# Designing a minibinder against a folate-pathway kinase

How can a small helical protein grip a surface that mixes positive charges, aromatic rings and exposed backbone? It has to cover the greasy parts while giving the polar groups partners in place of water. That is the problem at this site on 2-amino-4-hydroxy-6-hydroxymethyldihydropteridine pyrophosphokinase from Weeksellaceae.

Target sequence: MSQHEATLLLGSNLGDRKINIEVALRRIETEVGVIIEKTDLIITDPVEFDSNNFFCNIAVLIKTQYSPKKLLNLLKTIEREMGRAKDTLIAGGYQDRIIDIDIVLYNGLRFYCKDLEIPHQKHMYERDFSRRLLDALIKHKKQ

Starting binder, 81 residues: SEYEERLMALMMRWAKQDLEDAEDLEEDEEEEAYYEQLMDQLGEQIAAEMGAAAPISPSLRRRFKREMKRYKARLKARRAQ

Backbone model:
């Protein structure tokens, strides 16, 4: 069965942030694919997000059998199920997240659709913490 | 050709994965744009791997659209049972 490479970026700024990331990583390995490499966790400035809370972030490299769209749907299901269990709704919408899981790269593909942009534009070109995590992920792979 | 067979096989494998959980099987412009871009990108990657020319024939694009429609029809029939 063919295996595809994807780079994911996870973040949490609500509840026990480290545990939330650990739970998400376990679900990814159970339901989505194999984690090949991961960075250390970092703390990121809330000013880069529309939030009053710090983020805990990690980047991972996975192998998966799933298409980009199926992968997105599986990851969105994980987000919703983790978020629904502990969400607090904020007037005017929800800004703090138990977990965010973004697809940054997939097999060197470059395409842009309404719900899926690969490479992920903000993480690749606008967010310094994302670039630092992606660089760290490459360094771990070489070791 | 081997290039077209590999591209079609991968496109259909991914389309079937995508459609298995889809609640709405109606055609729309976003779906079309997604698979058109995907076919272009995968075609370029497979052609590079094989040392082949990259352009995807209009007949291959029509074949993919036809096979997608057929698969959606099968899914609709199964769900109606």

Every structure and effect described here comes from a computer prediction of the interface, not from measurement. Each candidate is built from, and compared with, the working design, which is the best so far.

## The facing surfaces of helices 1 and 2

What follows from W14->L and D21->T, both in binder helix 1?

Prediction: A large loss, with no reliable placement on the target. W14 hydrogen-bonds to target H4 and rests against S67, P68, Y106 and L109, while D21 forms a salt bridge with target K70. Leucine lacks the broad ring and threonine the charge, so either could be responsible.

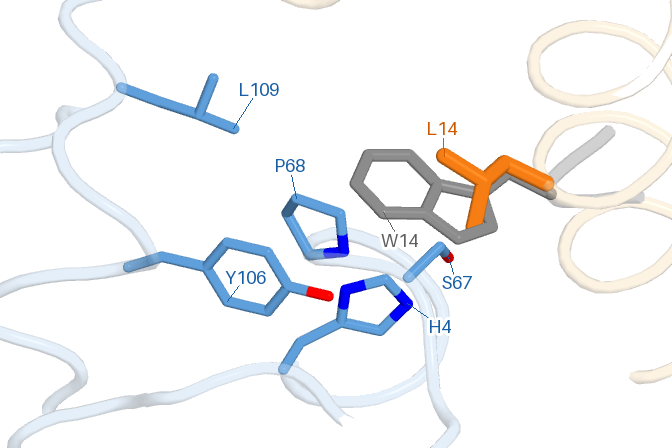
W14->L is overlaid on the earlier pose near target H4, P68 and Y106, with the old side chain gray, the new one orange and target residues blue. Here and below, any dashes link polar atoms that lie close in one sampled model; the description keeps to bonds found in a majority of the models.

How does the binder respond to D18->E in helix 1 and Y34->Q in helix 2?

Prediction: The modelled interaction gets much weaker, and its geometry is uncertain. D18 hydrogen-bonds to target S67 and the K70 backbone. Y34 bonds to the target's K69 backbone and lies against K69, F111 and C113. Glutamate may overreach, and glutamine offers no ring.

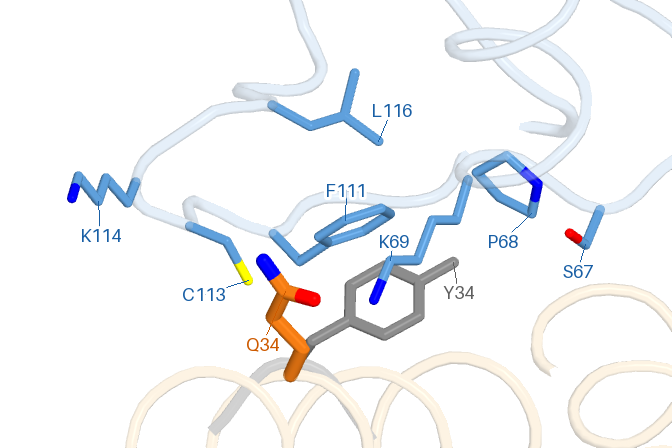
Y34->Q is overlaid on the earlier pose near target K69, F111 and C113.

What about Y34->W with L38->P, both in helix 2?

Prediction: A large loss, without a dependable pose. Both original residues touch target F111. Tryptophan lacks tyrosine's hydroxyl, and proline, which cannot donate a backbone hydrogen bond, may distort the helix.

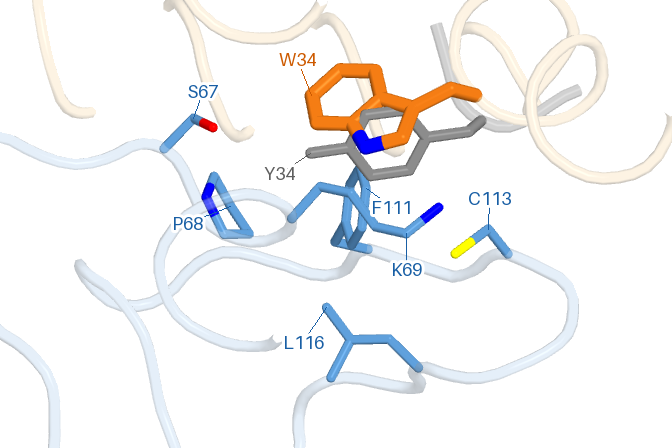
Y34->W is shown near target K69, F111 and C113.

What do D18->W in helix 1 and Q37->Y in helix 2 bring?

Prediction: Another large loss, with no settled placement. Tryptophan puts a bulky ring in aspartate's polar niche. Tyrosine replaces a glutamine that touches target F111 and hydrogen-bonds to the Y112 backbone. Crowding is plausible at either position.

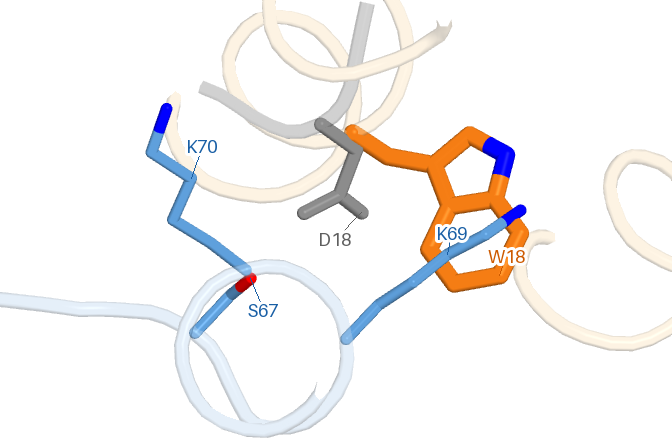
D18->W is overlaid on the earlier pose near target S67, K69 and K70.

How do E30->W and Y35->D in helix 2 fare?

Prediction: The modelled interaction gets weaker. E30 touches target K114, and tryptophan adds K69 and C113; position 35 has no lasting target contact either way. However, binder W14 loses its hydrogen bond to target H4 and its contact with L109, and binder Q17 leaves target K70. The local addition seems to come at helix 1's expense.

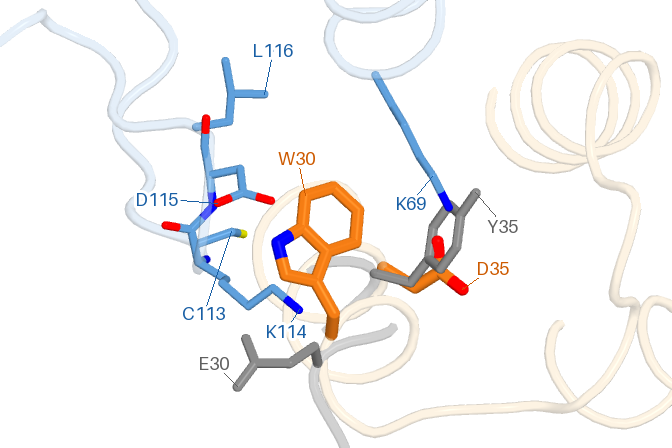
E30->W and Y35->D are shown with target K69, C113 and K114.

What happens with W14->F and D18->E in helix 1?

Prediction: A large loss, and the binder cannot be placed with confidence. Phenylalanine stays aromatic but cannot make tryptophan's hydrogen bond to target H4. Glutamate keeps the charge beside target S67 but adds a carbon. This pair alone cannot separate the two effects.

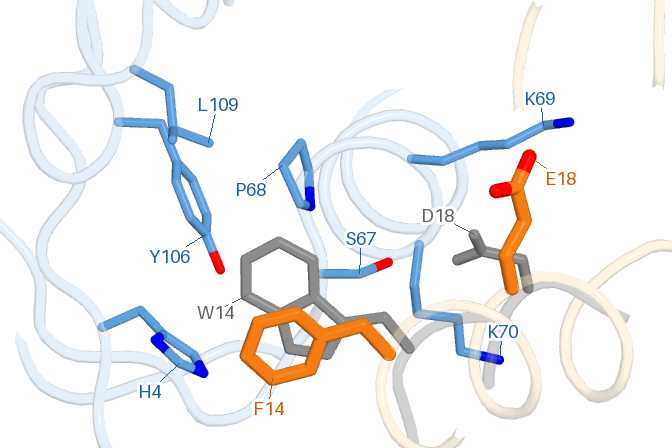
W14->F and D18->E are overlaid on the earlier pose near target H4, S67, P68 and K69.

## Helix 2 beside target L109 and F111

What comes of Q41->S in helix 2 and M68->L in helix 3?

Prediction: A gain, so this candidate becomes the working design. Q41 leans on target R110 and hydrogen-bonds to its backbone. Serine keeps that bond and touches target L109 instead, suggesting that a short polar group suits this loop. Binder position 68 has no persistent target contact before or after, though an indirect contribution remains possible.

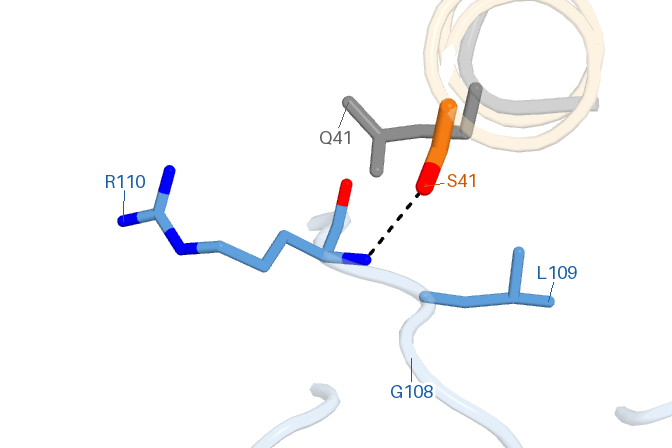
Q41->S is shown with target G108, L109 and R110.

What is the effect of A33->S and L38->W in helix 2?

Prediction: The modelled interaction gets much weaker. Serine gives up alanine's faint contact with target C113. Tryptophan keeps leucine's contact with target F111 and adds S67, while binder Q45 gains a hydrogen bond to the target's N107 backbone. These contacts do not explain the loss.

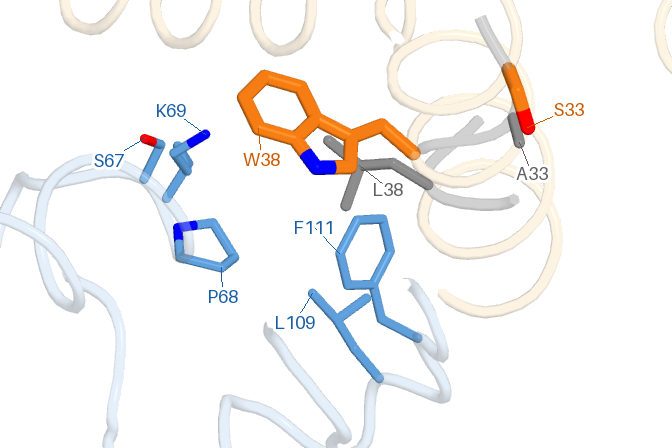
L38->W and A33->S are shown with target S67, L109 and F111.

## The region around target S67 and P68

How do D18->E in helix 1 and Y34->D in helix 2 perform?

Prediction: A large loss, with no trustworthy pose. Both acids could in principle complement the nearby target lysines. Charge apparently cannot make up for altered reach at 18, the missing ring at 34, or both.

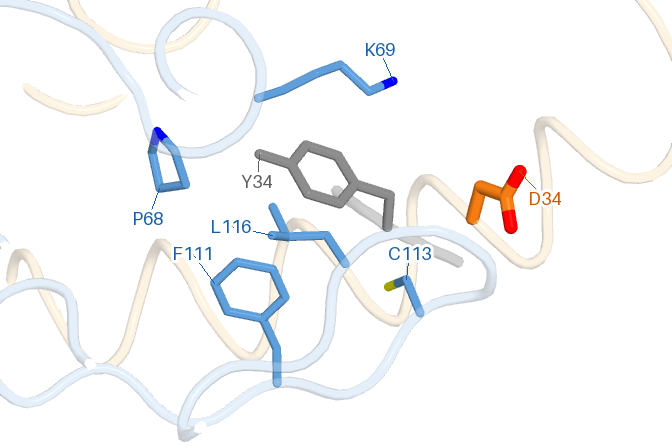
Y34->D is overlaid on the earlier pose near target K69, F111 and C113.

What results from R13->M and D18->V in helix 1?

Prediction: The modelled interaction weakens sharply, leaving the placement unclear. R13 only grazes target S2. The likelier cause is valine, whose side chain cannot reproduce D18's hydrogen bonds.

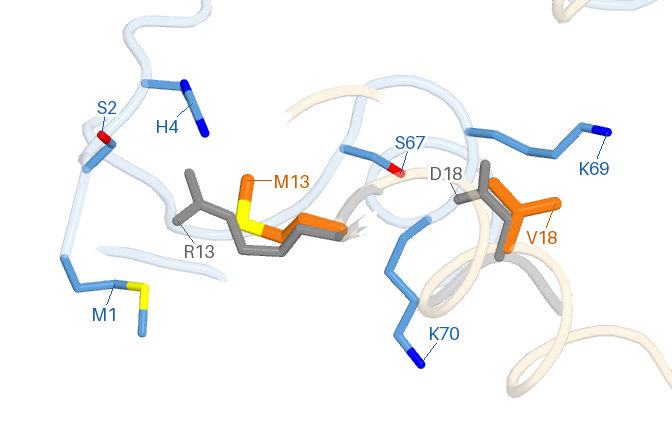
D18->V and R13->M are overlaid on the earlier pose near target S2, S67, K69 and K70.

What about W14->F in helix 1 with L38->V in helix 2?

Prediction: A gain, and both edits join the working design. F14 gives up the hydrogen bond to target H4 and the contacts with Y106 and L109, but nestles against H4, Y66, S67 and P68. V38 leaves target F111 and just brushes P68 and L109.

Elsewhere, binder E20 gains a salt bridge with target K70, and binder D21 a hydrogen bond to N73. On helix 2, E30 loses a salt bridge to target K114, Y34 leaves C113 and Q37 leaves F111. The two smaller side chains may let the binder settle toward helix 1. Since F14 is tolerated here, D18->E is the likelier cause of their earlier joint loss.

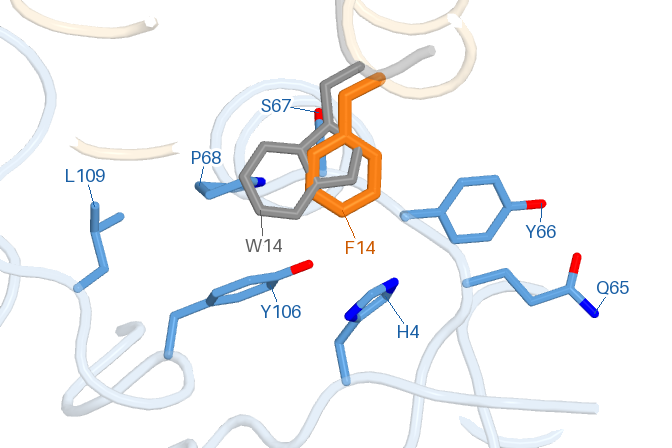
W14->F is shown with target H4, Y66, S67 and P68.

What follows D18->T in helix 1 and E30->I in helix 2?

Prediction: A large loss, with no convincing placement. D18 now bonds to target S67 and touches K69, while E30 touches C113. Threonine can hydrogen-bond but is branched and neutral, and isoleucine removes a second acid facing this lysine-rich surface.

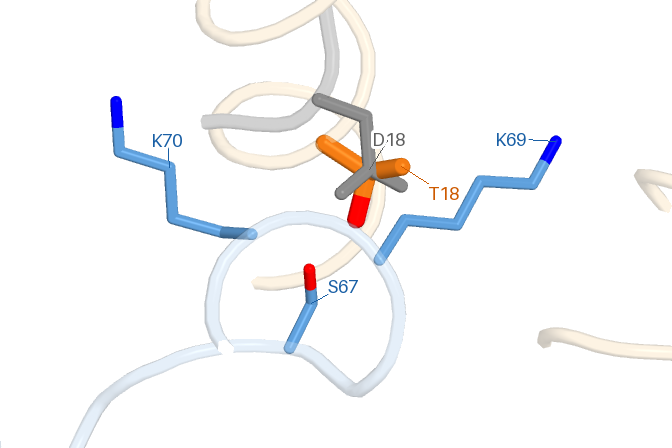
D18->T is overlaid on the earlier pose near target S67, K69 and K70.

## The rim and center of the interface

How do S41->Q in helix 2 and R70->E in helix 3 fare?

Prediction: The modelled interaction gets much weaker. S41 by now only skims target N107, G108 and L109, and glutamine restores the contact and backbone hydrogen bond with R110. Binder Q37 regains target F111, while binder D21 no longer nestles against N73. The longer side chain may undo the settling, but the charge reversal at binder position 70, which has no regular target contact, could also matter.

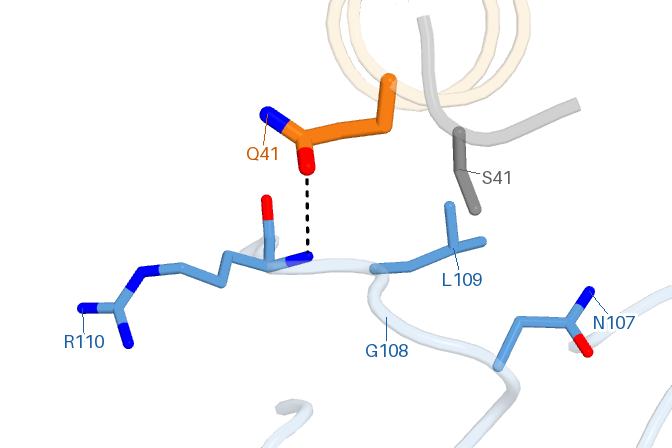
S41->Q is shown with target N107, G108, L109 and R110.

What do F14->N in helix 1 and Y34->F in helix 2 do?

Prediction: A large loss, and the pose is unresolved. Asparagine removes the ring lying against target H4 and P68. Phenylalanine keeps a ring at 34 but lacks the hydroxyl to bond with the target's K69 backbone. Neither edit is tested alone.

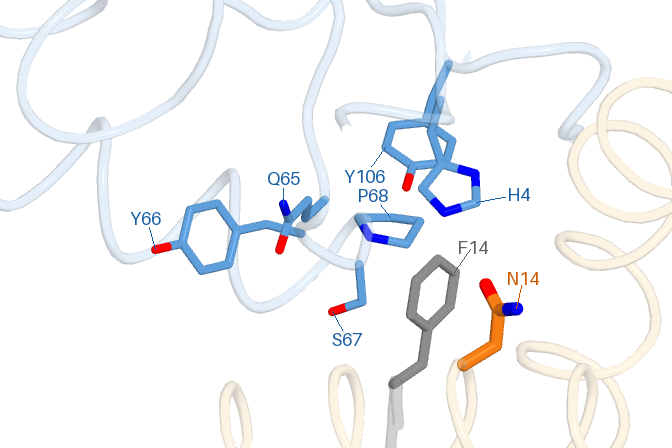
F14->N is overlaid on the earlier pose near target H4, Y66 and P68.

What happens with F14->I in helix 1 and E30->Q in helix 2?

Prediction: The modelled interaction is far weaker, with no reliable pose. Glutamine keeps roughly the shape of E30 beside target C113 but drops its charge. Isoleucine is greasy but not flat; together with the leucine and asparagine candidates, this suggests that 14 needs an aromatic ring.

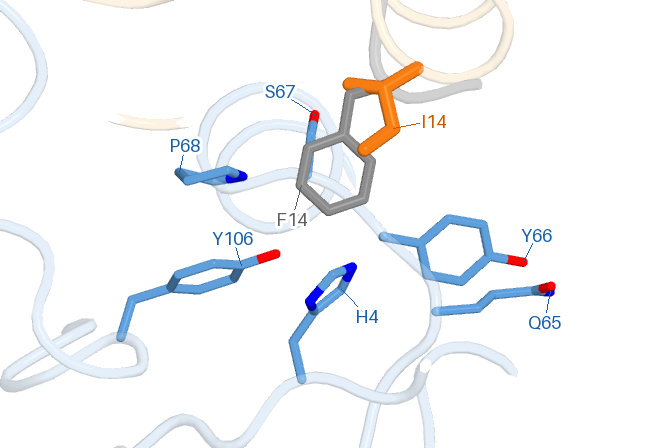
F14->I is overlaid on the earlier pose near target H4, Y66 and P68.

How does the binder respond to Q17->M in helix 1 and Y34->D in helix 2?

Prediction: A large loss, in a different pose. Q17 hydrogen-bonds to the backbone of target Q65 and S67. Methionine cannot do so, and lies against H4, S67, P68 and Y106, much of F14's former patch. D34 forms a salt bridge with target K69 but lacks tyrosine's backbone bond and its contacts with P68 and F111. The new charge pair apparently cannot replace these anchors.

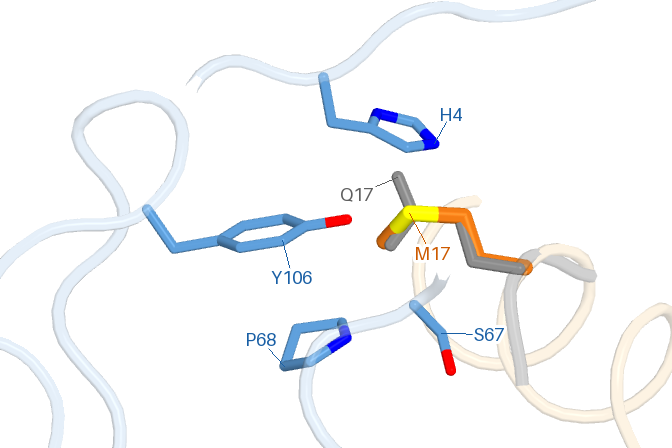
Q17->M is shown near target H4, S67, P68 and Y106, with the old binder laid onto the new pose.

What comes of D18->E in helix 1 and P55->V in a binder loop?

Prediction: A large loss, with the placement again uncertain. P55 makes no lasting target contact, although replacing it could affect the fold. Every candidate carrying E18 fares badly, which suggests that the bond to target S67 depends on aspartate's short reach.

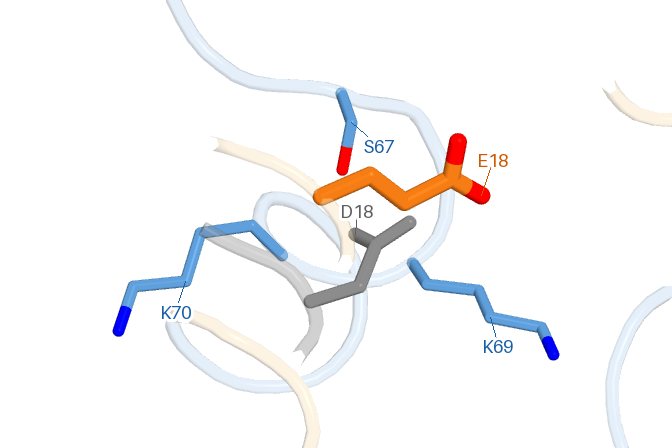
D18->E is overlaid on the earlier pose near target S67, K69 and K70.

## The whole interface

The best design carries W14->F, L38->V, Q41->S and M68->L. It shows a large predicted gain over the start, with a confidently modelled interface.

Final binder: SEYEERLMALMMRFAKQDLEDAEDLEEDEEEEAYYEQVMDSLGEQIAAEMGAAAPISPSLRRRFKRELKRYKARLKARRAQ

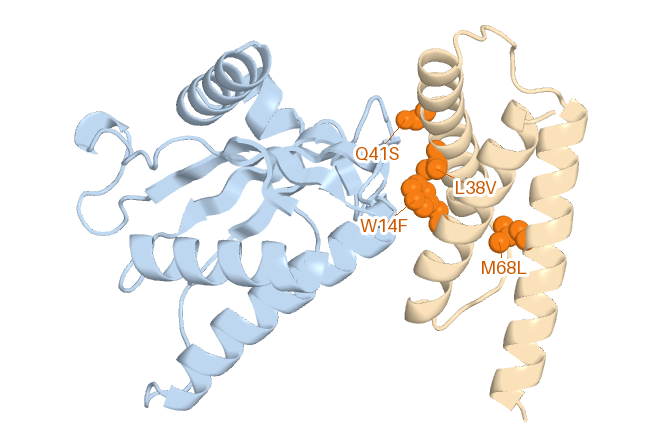
The final complex shows the target in pale blue and the binder in pale orange, with side chains that differ from the start as orange spheres.

What does this target want? On binder helix 1, the predictions favor an aromatic ring at 14 against target H4 and P68, glutamine at 17 for the exposed backbone, and aspartate at 18 for S67. Acids at 20 and 21 pair with target K70, and D21 also bonds to N73.

On helix 2, they favor tyrosine at 34, which covers target P68 and F111 and bonds to the K69 backbone. Small residues appear to suit 38 and 41. At the edges, binder E30 touches target C113, and binder Q45 bonds to target N107 and the Q3 backbone.

Because the edits come in pairs, these preferences are inferences. The predictions argue against replacing D18 or Y34, removing the ring at 14, putting proline or tryptophan at 38, and adding bulk merely to make more contacts.